# Minibinder mutants against a MaoC family dehydratase

The target is a MaoC family dehydratase from Actinomycetes.

Target sequence: MHLADQESAGHSMIDRAPVPTAFFGPVTRSMLSEYAQASGDNNPLHLSDSAAQLAGHREVIAQGMLSMAFVGRWVTSWCPLEELRSLNSRFTAPTPLGSRLRCEGYISSAHQGSVTVAYTVTIEKREVVTITGTVVVDSVALERFAGGRDRYPEICGSRTDVGDRGHADRTGTSTRHRLPEA

Starting binder sequence: MSVTVDVRDEELDDQVVARITVRREDGGIEINIEFIRPDPDKPLNVVDRDFAAALAKAIKKLA

In silico complex, binder last:
Amino acid sequence: MHLADQESAGHSMIDRAPVPTAFFGPVTRSMLSEYAQASGDNNPLHLSDSAAQLAGHREVIAQGMLSMAFVGRWVTSWCPLEELRSLNSRFTAPTPLGSRLRCEGYISSAHQGSVTVAYTVTIEKREVVTITGTVVVDSVALERFAGGRDRYPEICGSRTDVGDRGHADRTGTSTRHRLPEA
Amino acid sequence: MSVTVDVRDEELDDQVVARITVRREDGGIEINIEFIRPDPDKPLNVVDRDFAAALAKAIKKLA
Repeated sequence: MHLADQESAGHSMIDRAPVPTAFFGPVTRSMLSEYAQASGDNNPLHLSDSAAQLAGHREVIAQGMLSMAFVGRWVTSWCPLEELRSLNSRFTAPTPLGSRLRCEGYISSAHQGSVTVAYTVTIEKREVVTITGTVVVDSVALERFAGGRDRYPEICGSRTDVGDRGHADRTGTSTRHRLPEA
Repeated sequence: MSVTVDVRDEELDDQVVARITVRREDGGIEINIEFIRPDPDKPLNVVDRDFAAALAKAIKKLA
């Protein structure tokens, strides 16, 4: 768990996501078709509106694995593969056609050797979470996170990254990001 | 209610490079991927056709 004694002058890193936010979509029928061909998953729930309607949906829904492919792209945008230890995803809601997705993550624990990033994938506008999960990476990855060195100096070197202007997470609340537990 | 599938690399004498566990839980499916021998020249690529096919196969086996 986290280091209370790193708190200092109130320039908190808590108001910033330590991991970049990513956006995907809108989910299209061609995406569903391309994924079905690539994976061999020809479940008609994803390809036929009639089948989807028999199962209680207005129209086809995305394969869960298509959404997980977006998560994989998100992870590799900030973590080289050699630092990636595991990826966990829990699917909590279907993803309708036309959805736009937002993937957000936060460091939930950090130790010598490993960092756990908790994340969610949310359907925008409706704000329904469709995936929750964790990514475990080598602790050297902290050197790339905005504010990571300020929050976890005993794990990584001291360096400020000011290139995160596209960071969408501005909560306006200044709190110390306390890593809960695992 | 879980299935584990090993992803193997034929060029590495069929050594396991990743392990996928798919678990059915209340309200949904959980997928866990452990990366055992990540290839730095191959990005993590759940959209890579071979990896996507292995994941879809594991999900089908769970049902």

However plausible they look, all structures and binding effects here are predictions, not measurements.

## Threonine in place of Glu30, tyrosine in place of Ile31

The binder's Glu30 hydrogen-bonds to target Asn88, while Ile31 pairs its backbone with target Ser89 and lies against Met65, Met68 and Phe91. This mutant is predicted to impair binding severely and is dropped. No reliable bound structure emerges. Tyrosine may be too bulky here, though the two changes cannot be separated.

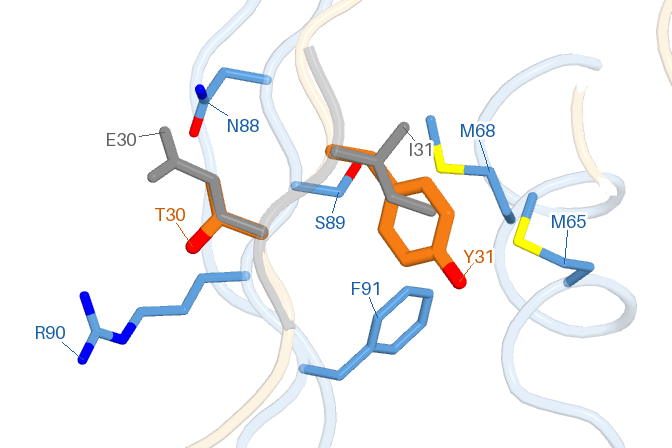
Tyr31 and Thr30 near target Met65, Met68, Asn88 and Phe91, with old side chains gray, new ones orange and target residues blue. Here and below, any dashes link polar atoms that lie close in one sampled model; some don't hold up in repeat predictions, and the text doesn't count them.

## Phenylalanine in place of Glu30, valine in place of Ala53

Binder Glu30 bonds to target Asn88, and helix residue Ala53 grazes target Ala38 and Ser39. The result is a predicted loss, so the starting design stays. Phe30 rests against Asn88 and Arg90, and Val53 only brushes Ala38. Both Glu30 and binder Asn32 lose their hydrogen bonds to Asn88, a possible cause.

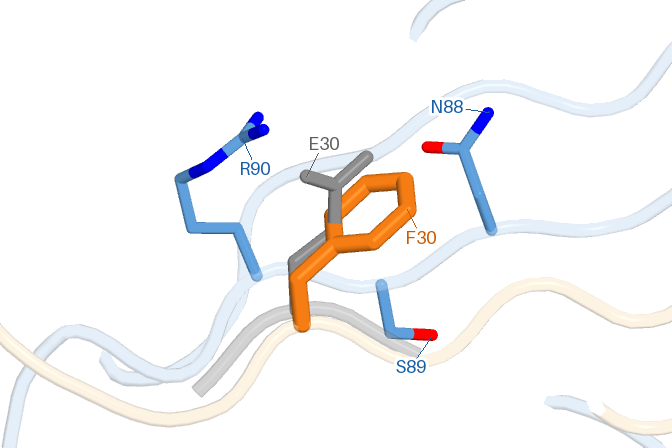
Phe30 beside target Asn88, Ser89 and Arg90.

## Aspartate in place of Glu30, phenylalanine in place of Leu44

Binder Glu30 engages target Asn88, while Leu44 on the helix contacts target Thr76 and Leu81. Predicted binding is essentially unchanged, and neither change is kept. Asp30 still hydrogen-bonds to Asn88, suggesting that a shorter acid suffices. Phe44 holds only Leu81.

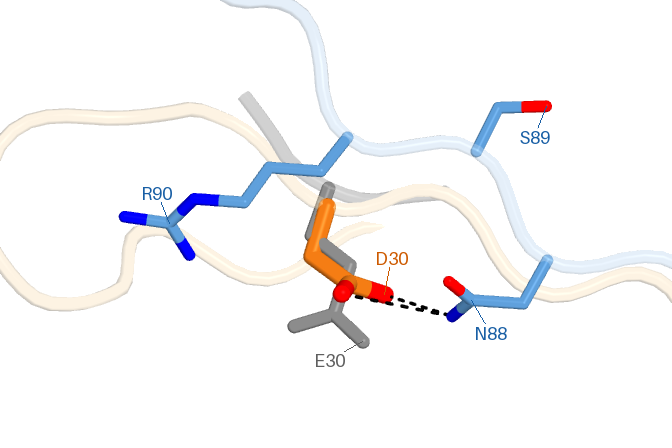
Asp30 beside target Asn88, Ser89 and Arg90.

## Isoleucine in place of Leu44, methionine in place of Ala52

On the binder's helix, Leu44 meets target Thr76 and Leu81, and Ala52 meets target Tyr35. The mutant is predicted to bind about as well as the starting design, which stays. Ile44 merely skims Leu81, while Met52 reaches target Ser39 and Met65, perhaps offsetting packing lost elsewhere.

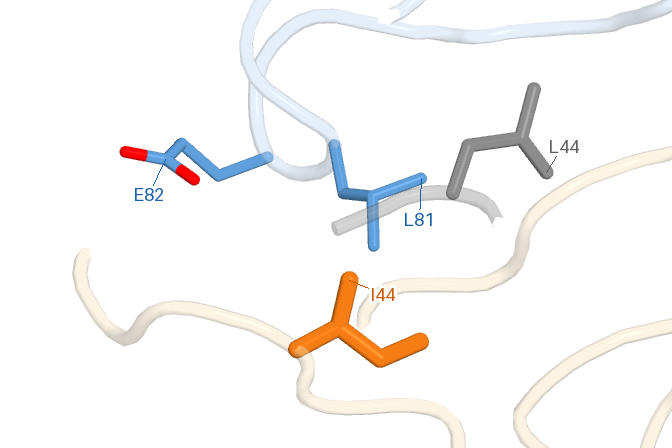
Ile44 near target Leu81 and Glu82, with the old binder overlaid on the new pose.

## Phenylalanine in place of Pro43

Binder loop residue Pro43 scarcely reaches target Leu81. The change is predicted to be neutral and is set aside. The ring settles against target Thr76 and Leu81, but the binder shifts and its Arg49 leaves target Ala38, which may cancel any benefit.

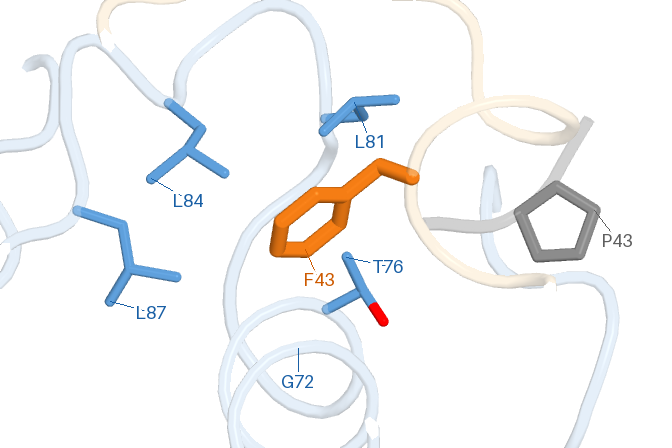
Phe43 near target Thr76 and Leu81, with the old binder overlaid on the new pose.

## Phenylalanine in place of Ile31, aspartate in place of Pro38

Binder Ile31 sits among target Met65, Met68 and Phe91, and loop residue Pro38 lies against target Glu82. A large predicted loss rules this mutant out, and it has no dependable bound structure. Another aromatic at 31 coinciding with a collapse suggests crowding, although Asp38 could also repel Glu82.

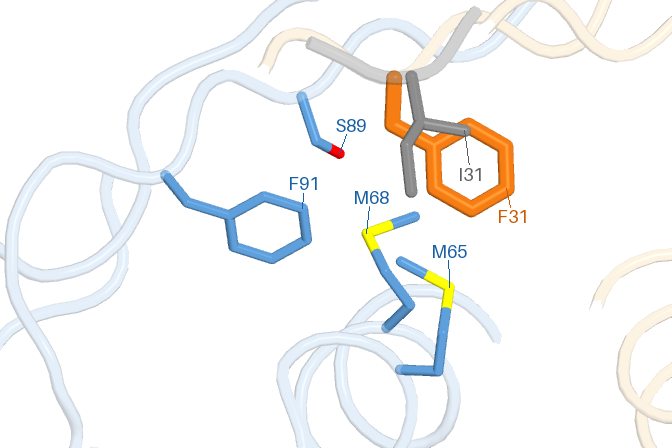
Phe31 among target Met65, Met68, Ser89 and Phe91.

## Asparagine in place of Glu25, glutamate in place of Asp39

Binder Glu25 forms a salt bridge with target Arg90, while loop residue Asp39 grazes target Leu81. Predicted binding holds steady, and the starting design remains. Asn25 and Glu39 touch those same partners only lightly, hinting that the bridge contributes little.

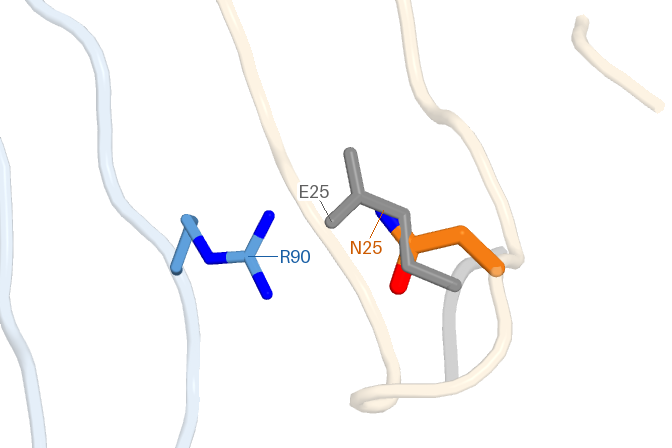
Asn25 beside target Arg90.

## Alanine in place of Glu25

This change alone removes the acid that bridges from the binder's second strand to target Arg90. There is no appreciable predicted effect, and it is not kept. Ala25 hardly meets Arg90 and the binder shifts, so this salt bridge appears dispensable.

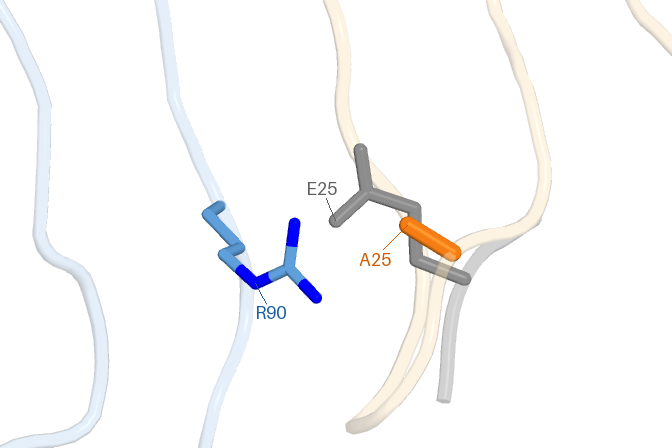
Ala25 beside target Arg90.

## Asparagine in place of Lys60

Near the end of the binder's helix, Lys60 hydrogen-bonds to the backbone of target Gly40. The mutant is predicted to be on a par with the starting design and is set aside. Asn60 finds no lasting partner, so the original bond probably adds little.

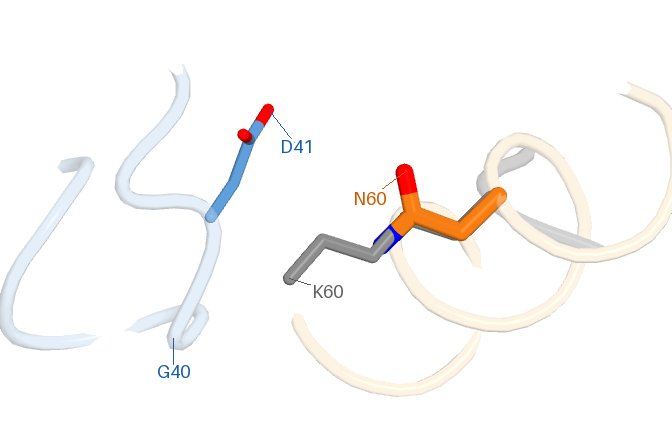
Asn60 near target Gly40 and Asp41.

## Glutamate in place of Leu55, arginine in place of Lys60

On the binder's helix, Leu55 contacts target Met65 and Lys60 bonds to target Gly40. Again predicted binding is level, and neither change carries forward. The binder shifts, and Arg60 just brushes target Asp41. Glu55 still lies against Met65, presumably through its nonpolar stem.

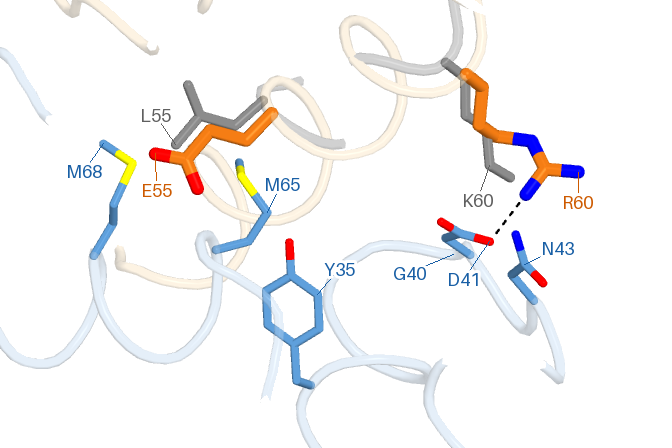
Arg60 and Glu55 near target Gly40, Asp41 and Met65.

## Tyrosine in place of Glu30, serine in place of Ala52

Binder Glu30 bonds to target Asn88, and Ala52 rests on target Tyr35. Together the changes are predicted to impair binding and are discarded. In a shifted pose, Tyr30 trades Asn88 for packing and a hydrogen bond with target Arg90, while Ser52 grazes Tyr35 and Ala69. As with Phe30, losing the Asn88 bond may matter.

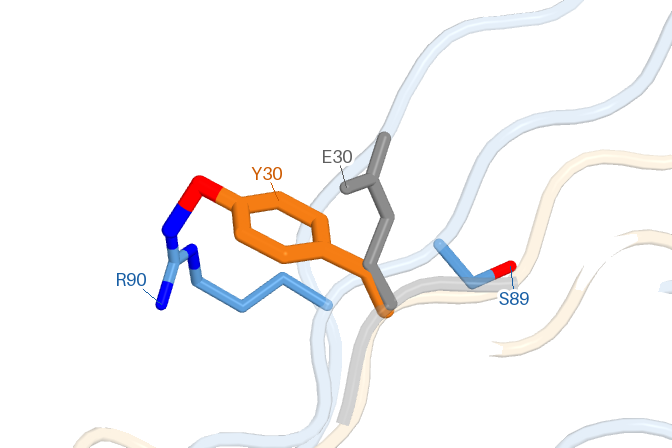
Tyr30 beside target Ser89 and Arg90, with the old binder overlaid on the new pose.

## Aspartate in place of Gly28, methionine in place of Asp48

Gly28, on the binder's third strand, only skims target Phe91, and helix residue Asp48 has no consistent target contact. This mutant brings a predicted gain and becomes the best design so far.

Asp28 forms a salt bridge with target Arg90 and also contacts Phe91 and Thr92. Met48 nestles against target Met68 and Leu87, nonpolar neighbors that should suit it better than an acid. The binder shifts, and its Asp26 also bridges to Arg90. Either change, or both, could be responsible.

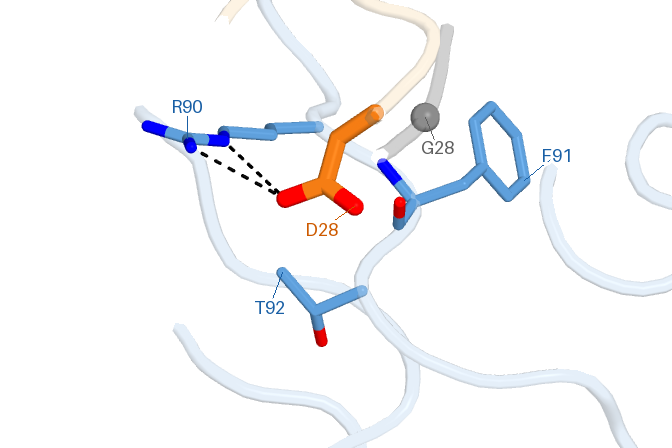
Asp28 beside target Arg90, Phe91 and Thr92.

## Tyrosine in place of Phe35, glutamate in place of Asn45

Binder Phe35 lies along target Leu84 through Leu87 and pairs its backbone with Arg85. Helix residue Asn45 lightly touches target Ala69, Gly72 and Arg73. Against the best design so far this is a predicted loss, and it is dropped.

Tyr35 keeps the backbone bond but exchanges Ser86 and Leu87 for target Leu81, while Glu45 finds no steady partner. The added hydroxyl may fit poorly among leucines, but its effect is not isolated.

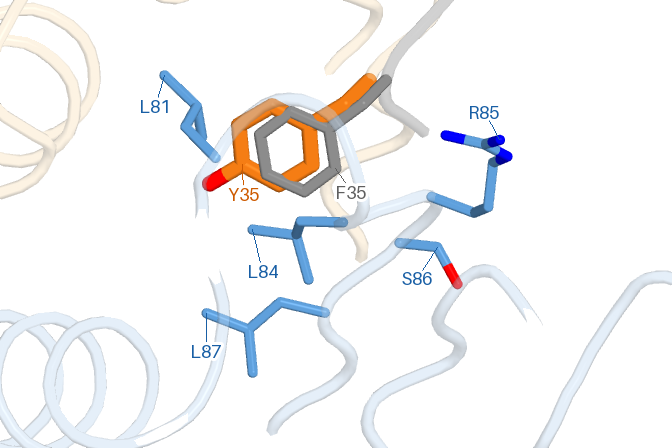
Binder Tyr35 near target Leu81, Leu84 and Arg85, with the old binder overlaid on the new pose.

## Isoleucine in place of Leu44

In the best design so far, binder Leu44 contacts target Gly72, Val75, Thr76, Leu81 and Leu84. The change is predicted to improve binding and is carried forward.

Ile44 sits on target Gly72, Arg73 and Thr76, while binder Ile31 and Ile33 gain packing on target Met65 and Met68, respectively. Isoleucine made no predicted difference earlier alongside Met52, so its branched shape may help only in the arrangement that came with Asp28 and Met48.

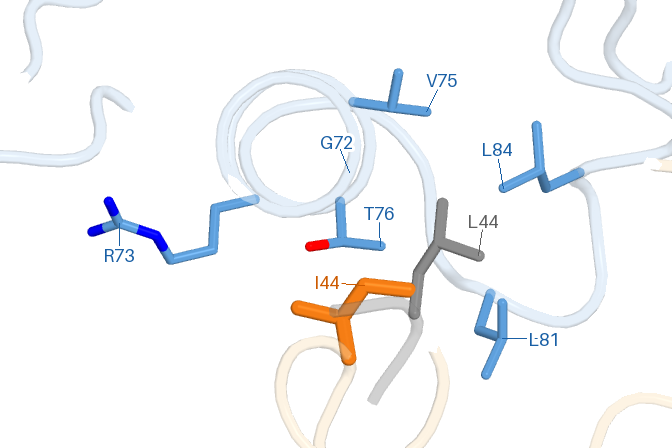
Ile44 near target Gly72, Arg73, Thr76 and Leu81.

## Tyrosine in place of Leu55, arginine in place of Ala56

On the binder's helix, Leu55 touches target Met65, and Ala56 now touches target Asp41. The pair yields a predicted gain, making this the best design so far.

Tyr55 keeps the Met65 contact. Arg56 hydrogen-bonds to the backbone of target Ser39 and lies along Gly40 and Asp41. A long, positive side chain plausibly suits this acidic spot, though Tyr55 may contribute too.

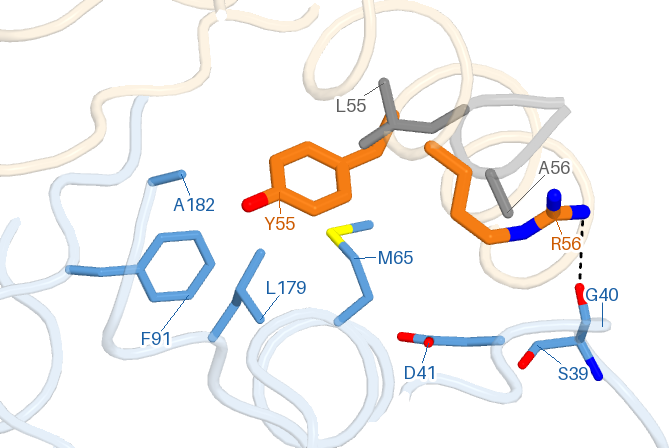
Arg56 and Tyr55 near target Ser39, Gly40, Asp41 and Met65.

## Valine in place of Ile31, glutamine in place of Met48

Binder Ile31 pairs with target Ser89 and contacts Phe91, while Met48 now covers target Met68, Ala69 and Gly72. This mutant is predicted to impair binding and is not adopted. Val31 keeps both contacts and adds Met68, but Gln48 has no stable partner. Lost nonpolar packing at 48 is the likelier cause, though it is not tested alone.

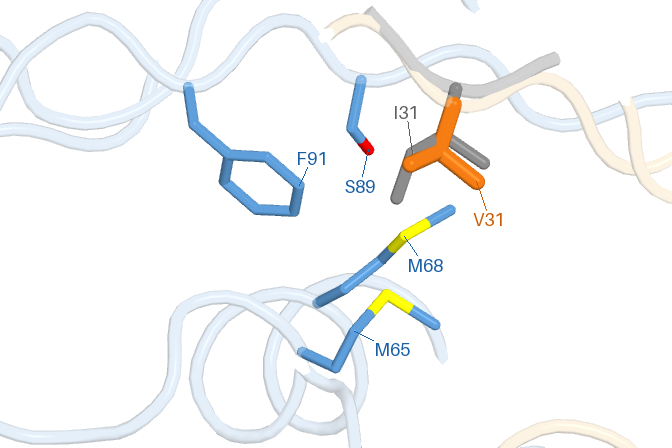
Val31 among target Met65, Met68, Ser89 and Phe91.

## What the predictions favor

The best design overall carries Asp28, Ile44, Met48, Tyr55 and Arg56. It is predicted to bind far better than the starting design, with a confidently modelled interface.

Final binder sequence: MSVTVDVRDEELDDQVVARITVRREDGDIEINIEFIRPDPDKPINVVMRDFAAAYRKAIKKLA

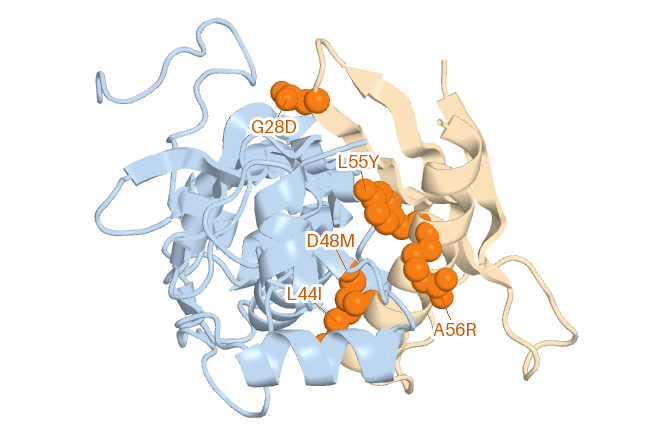
The final complex, with the target pale blue, the binder pale orange and side chains that differ from the start as orange spheres.

The predictions favor a binder strand whose Ile29, Ile31, Ile33 and Phe35 pair through the backbone with target Phe91, Ser89, Leu87 and Arg85, respectively. They also favor acids at binder position 28, facing target Arg90, and at 30, bonding to target Asn88. The side chains at binder positions 25 and 60 seem to matter little.

On the binder's helix, the favored set is isoleucine at 44 against target Gly72, Arg73 and Thr76, methionine at 48 over Met68 and Ala69, tyrosine at 55 on Met65, and arginine at 56 along Ser39 to Asp41.

The predictions argue most strongly against aromatics at binder position 31, and also against aromatics at 30, a polar residue at 48 and tyrosine at 35. Each of these warnings comes from mutants carrying a second change.